Interviewer: A lysine on a strand of our target, a VRR-NUC domain-containing protein, meets both acidic and basic side chains of the starting nanobody.

The target sequence is: MTTIKEKIPSEHHEQALFVQWFRRTYPGVLIHSIPNGGHRSKSAAVALKVEGTVAGIPDLFIPAWRLWIEMKRIKGGIVSPDQKKIIEYLKSVGYQVIVCKGFLHAKEQIEQFDVKK

The starting binder is: QVQLVESGGGLVQPGGSLRLSCAASGFTSSAISMGWFRQDPGKEREFVAALDSPEGRTAYADSVKGRFTISRDNAKNTLYLQMNNPKPEDTAVYYCARLIFFSEDLTPSDVNYWGQGTQVTVSS

Modelled complex:
Amino acid sequence: MTTIKEKIPSEHHEQALFVQWFRRTYPGVLIHSIPNGGHRSKSAAVALKVEGTVAGIPDLFIPAWRLWIEMKRIKGGIVSPDQKKIIEYLKSVGYQVIVCKGFLHAKEQIEQFDVKK
Amino acid sequence: QVQLVESGGGLVQPGGSLRLSCAASGFTSSAISMGWFRQDPGKEREFVAALDSPEGRTAYADSVKGRFTISRDNAKNTLYLQMNNPKPEDTAVYYCARLIFFSEDLTPSDVNYWGQGTQVTVSS
Repeated sequence: MTTIKEKIPSEHHEQALFVQWFRRTYPGVLIHSIPNGGHRSKSAAVALKVEGTVAGIPDLFIPAWRLWIEMKRIKGGIVSPDQKKIIEYLKSVGYQVIVCKGFLHAKEQIEQFDVKK
Repeated sequence: QVQLVESGGGLVQPGGSLRLSCAASGFTSSAISMGWFRQDPGKEREFVAALDSPEGRTAYADSVKGRFTISRDNAKNTLYLQMNNPKPEDTAVYYCARLIFFSEDLTPSDVNYWGQGTQVTVSS
């Protein structure tokens, strides 16, 4: 019955790999995470909402590039209605937004990103 | 730099067929969700079809379901729109699009990069 189960890496794992790579590759460029996931009690979730968190905000922000990044698992990641709404809003006010399915996809998208826009 | 170049547009008779191509450069298109939009003069671009990557899910506007098929050739880094049984109302400029995400209800704000467009005219 026991087989080696191949896990799809979590969004957290893929995000951590990407941030590590980004910081090595662009050491003078700030990348900032937005804590908007994970398991929380109801009271902690209510407190974060009162403090200004917004459902659907992308996971990472690079201020110098005006770029928001949503990290998803390699497979099975879904963009929620809240995320779609926020992505559309961020674009409407002048930011760029990318959605990346894992570290390698994110790396490729960053390497081709035109900062000079 | 990201470039999307459409080709294959032109005049087609109702009930015929036409295949649009979109050559992608500057990125690997098989890793990114792609789509087709179209635009009549004086109107906003409207969603036609989307292809999710790497899962290969597809979505179509109701007006083209069963007639149009989106596909890709990964070796050529090329996206296709097969247009079967086109109707006069399918006349438009067709745009290849690199999408922010896959969805069944996309709008132009969900697109990161556009192609230049190719005209399709369905004779009446």

How do they fit together?

Designer: All structures and binding effects here are computed, and would need experiments to confirm them. Numbered sequentially along each chain, that lysine is target Lys101, facing Asp52, Glu55 and Arg57 in the binder's CDR2 loop. CDR1 lies against the target helix bearing His105 and Gln109. In CDR3, Ile100 and Phe101 cover a patch around target Val79, Ile87 and Val99. Each mutant is made from the incumbent, the best design so far, and compared with it.

Interviewer: Are binder Asn112 to Tyr and Tyr113 to Ile bad news for binding?

Designer: Yes, very bad news in the prediction. In CDR3, Asn112 hydrogen-bonds to the backbone of target Val97, while Tyr113 only grazes target Lys117. The mutant has no reliable pose, so it is only a guess that a bulky ring cannot replace the small amide against that strand.

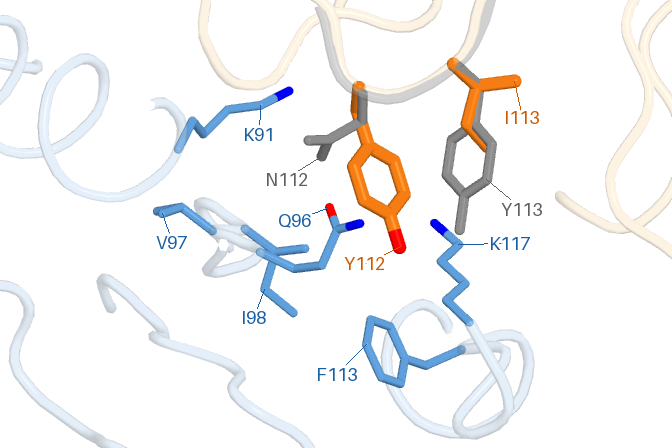
Asn112 to Tyr and Tyr113 to Ile are overlaid on the earlier pose near target Val97 and Lys117, with old side chains gray, new ones orange and target residues blue. The close-ups each come from a single predicted structure, whose polar contacts are dashed; some don't hold up in repeat predictions, and the text doesn't count them.

Interviewer: Against the incumbent, do Ala31 to Ser and Phe101 to Tyr improve binding?

Designer: Yes, predicted binding improves, and both carry forward. In CDR1, Ala31 rests against target His105, whereas serine makes a backbone hydrogen bond there and also bonds to target Glu108. Tyr101 keeps the ring's contacts with target Val79, Lys84 and Ile87. The added polar bonds may help, but neither replacement is tested alone.

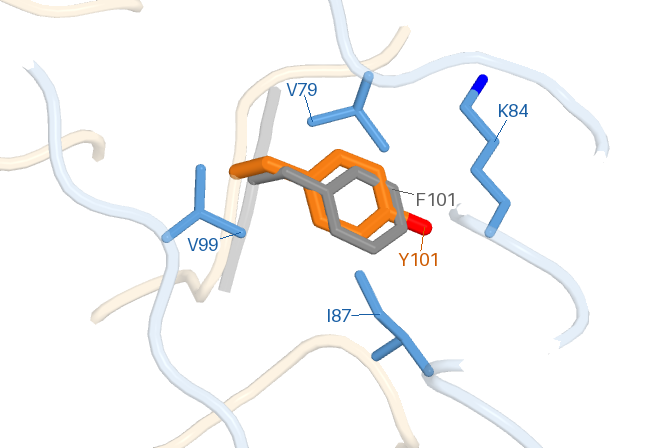
Phe101 to Tyr is shown beside target Val79, Lys84 and Ile87.

Interviewer: Good or bad for binding: Ile100 to Phe with Tyr101 to Phe?

Designer: Very bad, as modelled. Binder Ile100 nestles against target Lys91, Ile98 and Val99, and the mutant cannot be placed with confidence. Since Phe101 fits in the starting binder, I suspect that a ring at position 100 is too bulky.

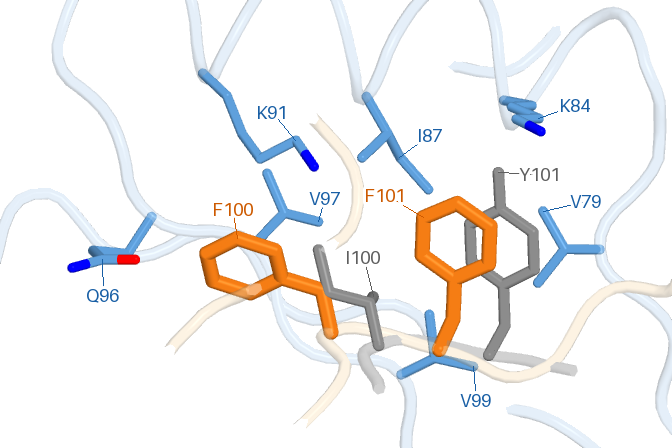
Ile100 to Phe and Tyr101 to Phe appear with target Val79, Ile87, Lys91 and Val99.

Interviewer: Is it bad news to change Ser31 to Ala and Tyr101 to Gly?

Designer: Yes, binding is predicted to weaken. Alanine loses serine's bond to target Glu108. Glycine, lacking a side chain, gives up the packing on target Lys84 and Ile87 and hardly reaches Val79. Either loss could contribute.

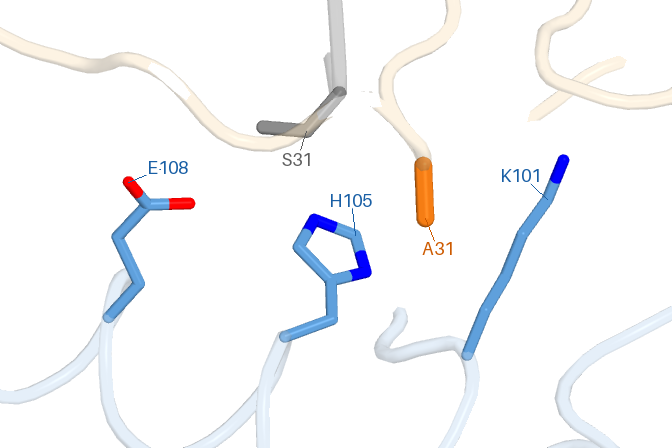
Ser31 to Ala is shown with target Lys101, His105 and Glu108.

Interviewer: Does the mutant with Ser33 to Asp and Tyr101 to Phe bind better than the incumbent?

Designer: Yes, computed binding improves, and it becomes the incumbent. CDR1's Ser33 only brushes target Lys101, but aspartate forms a salt bridge with it, while binder Asp52 and Glu55 lose theirs. Phenylalanine covers the same patch as tyrosine, suggesting that the hydroxyl is dispensable. Position 33 may be a better place for the negative charge, though the replacements share the result.

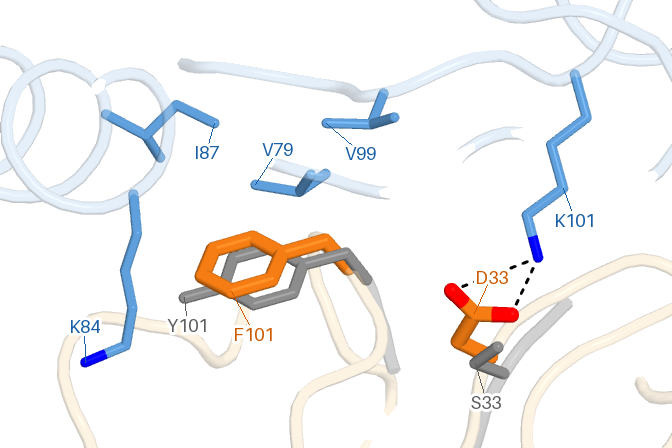
Tyr101 to Phe and Ser33 to Asp appear with target Val79, Ile87 and Lys101.

Interviewer: Asn112 to Asp with Tyr113 to His: good or bad?

Designer: Bad, by the prediction. Binder Asn112 hydrogen-bonds to target Lys91 and the Val97 backbone, Tyr113 skims target Gln112, and neither new residue holds a contact. Aspartate lacks asparagine's hydrogen-bond donor, which may be what the target backbone needs.

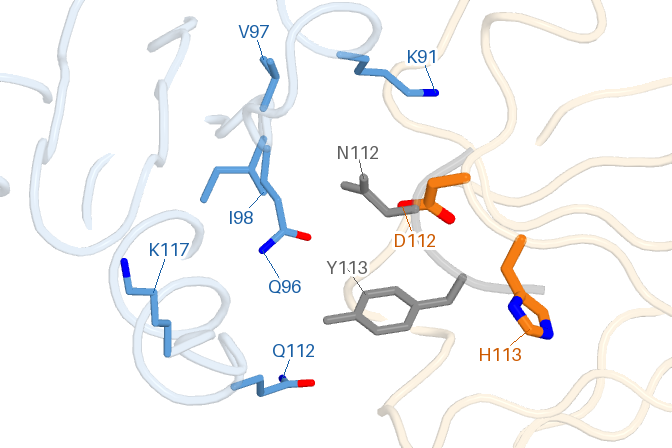
Asn112 to Asp and Tyr113 to His are shown near target Lys91, Val97 and Gln112.

Interviewer: Are Glu55 to Asp and Arg98 to Ala bad news?

Designer: Yes, weaker binding is expected. The shorter acid keeps its contacts with target Lys75 and Gly76, but alanine loses the hydrogen bonds from CDR3's Arg98 to target Gln109 and Gln112. That seems the likelier cost, despite new packing on target Phe113.

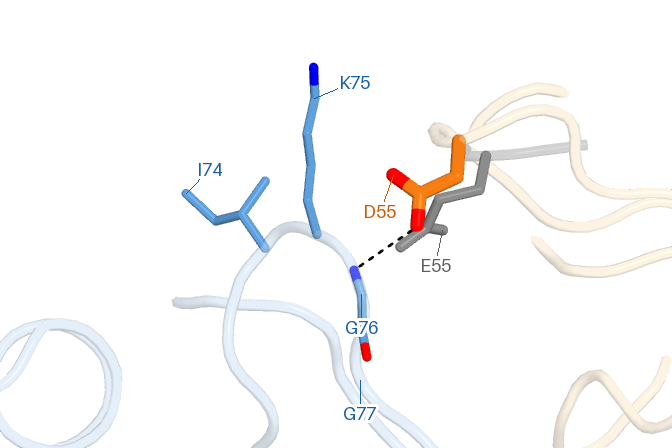
Glu55 to Asp is shown beside target Lys75 and Gly76.

Interviewer: Does binding improve with Phe101 to Trp and Asn112 to Gln?

Designer: No, predicted binding declines sharply. Tryptophan leaves target Lys84 and Ile87 for a surface including Lys72, Val99 and Lys101. Glutamine, one carbon longer than asparagine, loses the bonds to target Lys91 and Val97. Both replacements keep the general chemistry, so size may be the trouble.

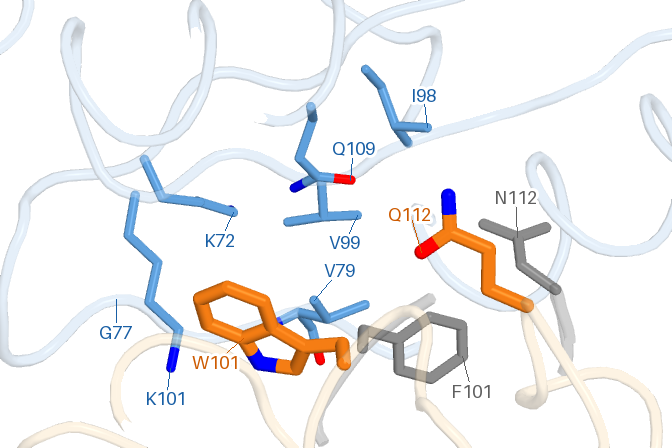
Phe101 to Trp and Asn112 to Gln appear with target Lys72, Val79, Ile98 and Val99.

Interviewer: Good or bad: Asp33 to Trp plus Asp110 to Ser?

Designer: Very bad in the prediction, with no dependable pose. Serine removes a CDR3 charge close to target Glu88, which might ease repulsion, but tryptophan removes the acid paired with target Lys101. Lost charge pairing and added bulk could outweigh any relief.

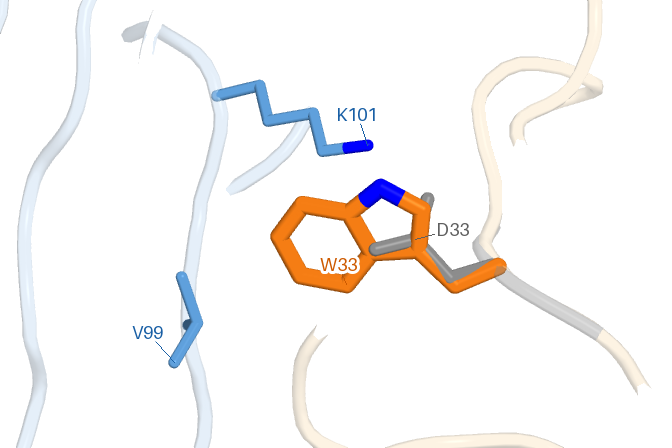
Asp33 to Trp is overlaid on the earlier pose near target Val99 and Lys101.

Interviewer: Are Ser29 to Val and Asp52 to Glu bad news?

Designer: No, they are predicted to be good news, and both are kept. Binder position 29 makes no lasting contact either way, and position 52 goes from none to just grazing target Lys101. Elsewhere, binder Glu55 leaves target Lys75 and Gly76 to regain its bridge with Lys101, and binder Ser109 settles against target Glu88. The benefit may be indirect, as the replaced residues' own contacts do not explain it.

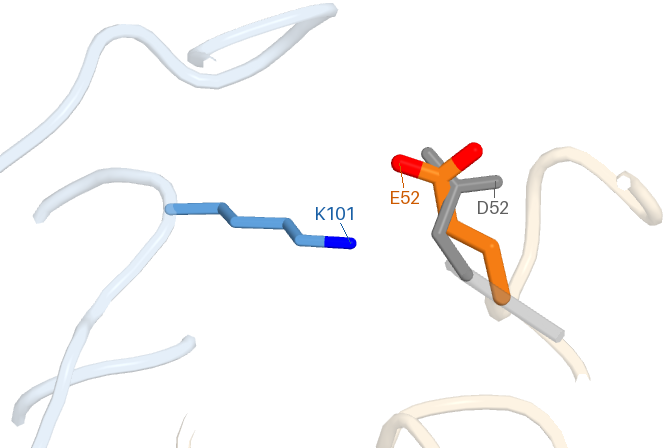
Asp52 to Glu is shown with target Lys101.

Interviewer: Compared with this incumbent, do Ile100 to Arg and Phe101 to Ser improve binding?

Designer: No, modelled binding falls steeply, and no trustworthy pose emerges. The original pair covers target Val79, Ile87 and the strand from Val97 to Val99. A charged side chain and a small polar one probably suit that greasy surface poorly.

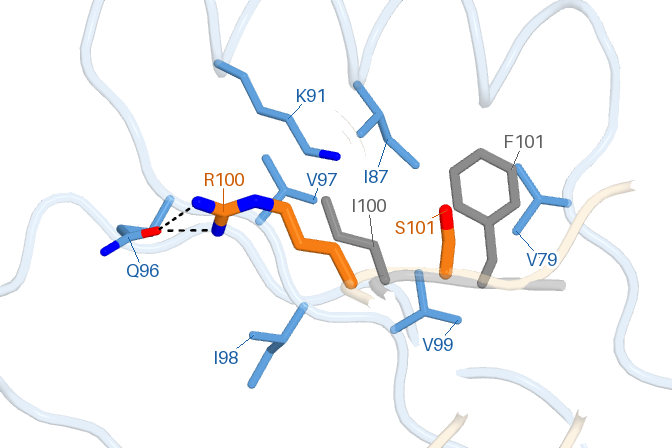
Ile100 to Arg and Phe101 to Ser appear with target Val79, Ile87, Val97 and Val99.

Interviewer: Is Asp33 to Trp with Glu55 to Asp good or bad?

Designer: Very bad, as computed. Both binder positions lose their salt bridges to target Lys101. Tryptophan lies against that lysine and target His105, while the shorter acid loses steady contact. Packing apparently cannot substitute for charge pairing here.

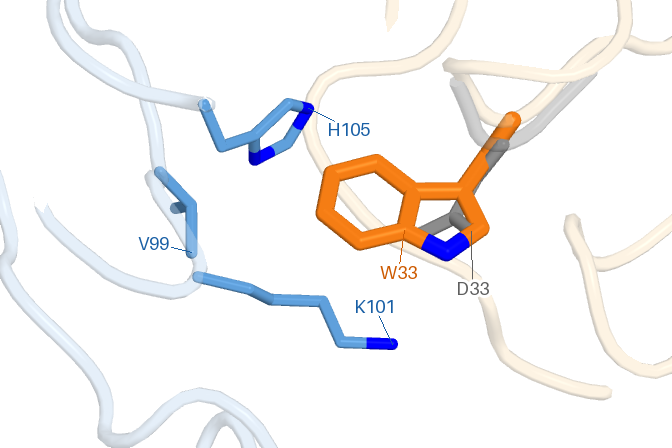
Asp33 to Trp is shown with target Val99, Lys101 and His105.

Interviewer: Do Glu52 to Tyr and Thr107 to Arg spell bad news?

Designer: Yes, binding is predicted to be far worse. Tyrosine turns a faint touch on target Lys101 into packing and bonds to the target's Gly76 backbone. In CDR3, arginine replaces a hydrogen bond to target Glu88 with a salt bridge. These apparent gains do not explain the drop, although binder Glu55 losing its bridge to Lys101 may contribute.

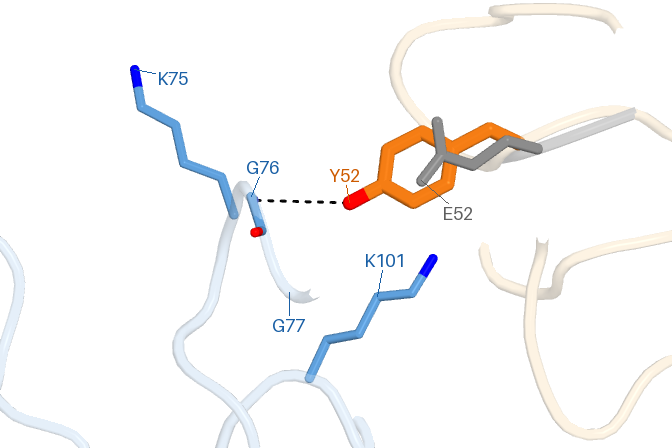
Glu52 to Tyr is shown beside target Gly76 and Lys101.

Interviewer: Is binding better than the incumbent's with Ile100 to Met and Tyr113 to Met?

Designer: No, it declines greatly in the model. Met100 keeps only target Val97 from isoleucine's broad footprint, and Met113 loses tyrosine's light contacts. The binder shifts, and its Ile32 and Arg98 let go of target Gln109. Branched isoleucine may seat the loop better than flexible methionine, though the other replacement could matter too.

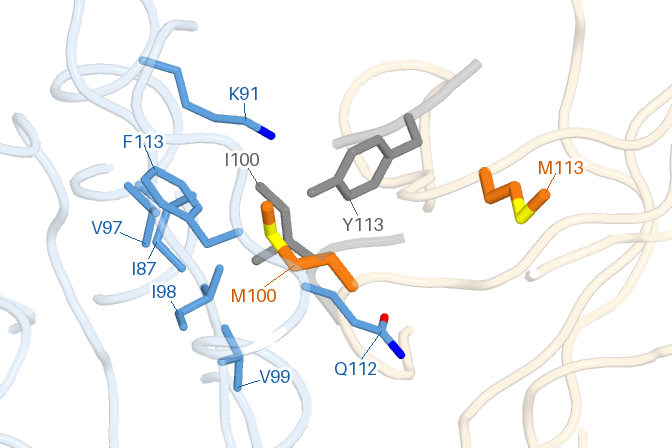
Ile100 to Met and Tyr113 to Met appear with target Ile87, Val97, Val99 and Phe113.

Interviewer: Good or bad for binding: Asp105 to Asn with Tyr113 to Val?

Designer: Bad, in the prediction. CDR3's Asp105 scarcely meets target Lys84, and asparagine gains a backbone hydrogen bond there, while valine loses tyrosine's glancing contacts with target Gln112 and Phe113. The contacts leave the decline unexplained, though the missing charge or ring might matter.

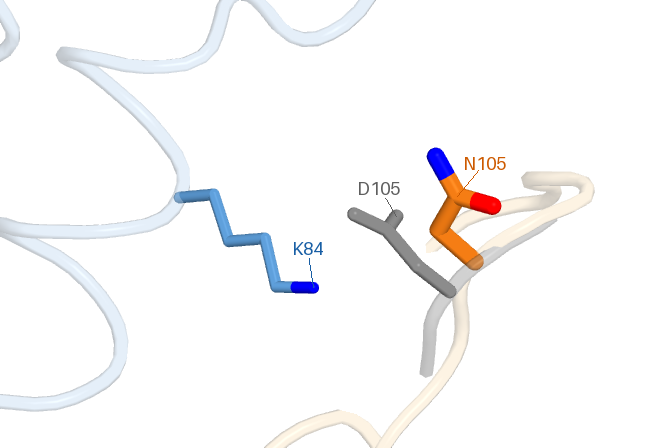
Asp105 to Asn is shown with target Lys84.

Interviewer: Are Asp33 to Asn and Val111 to Ile bad news?

Designer: Yes, much weaker binding is expected. Isoleucine preserves valine's backbone hydrogen bond from CDR3 to target Lys91. Asparagine is about aspartate's size but neutral, and loses the bridge to target Lys101. That points to charge, without excluding a cost from the larger isoleucine.

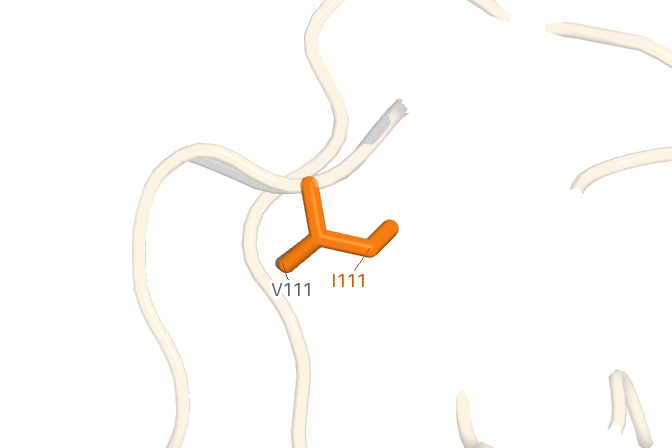
Val111 to Ile is shown with no target residue near enough to draw.

Interviewer: Which design comes out best overall?

Designer: The one carrying Ser29 to Val, Ala31 to Ser, Ser33 to Asp and Asp52 to Glu, with position 101 back at phenylalanine. Its predicted binding is far better than the starting binder's, and its interface is modelled with moderate confidence.

Its sequence is: QVQLVESGGGLVQPGGSLRLSCAASGFTVSSIDMGWFRQDPGKEREFVAALESPEGRTAYADSVKGRFTISRDNAKNTLYLQMNNPKPEDTAVYYCARLIFFSEDLTPSDVNYWGQGTQVTVSS

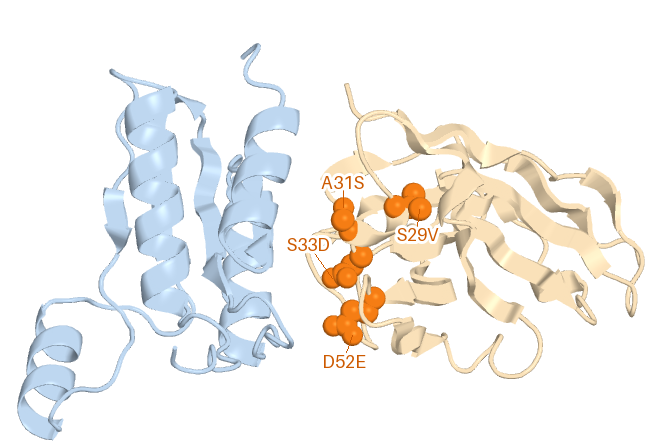
The whole final complex shows the target in pale blue and the binder in pale orange, with side chains that differ from the start as orange spheres.

Interviewer: What does this target want from a binder?

Designer: The predictions favor acids around target Lys101, with binder Asp33 and Glu55 forming the bridges. On the hydrophobic patch, they favor branched Ile100 and a single aromatic ring, phenylalanine or tyrosine, at binder position 101. Hydrogen bonds complete the interface: binder Ser31 to target His105, binder Arg98 to target Gln109 and Gln112, and binder Asn112 to target Lys91 and Val97.

Because the replacements come in pairs, these individual preferences are inferences. In the binder, the predictions argue against neutralizing position 33, trimming Arg98, replacing Ile100 or Asn112, and putting either a tiny residue or tryptophan at 101. Every mutant lacking Tyr113 also fares worse, so the predictions favor keeping it despite its faint contacts.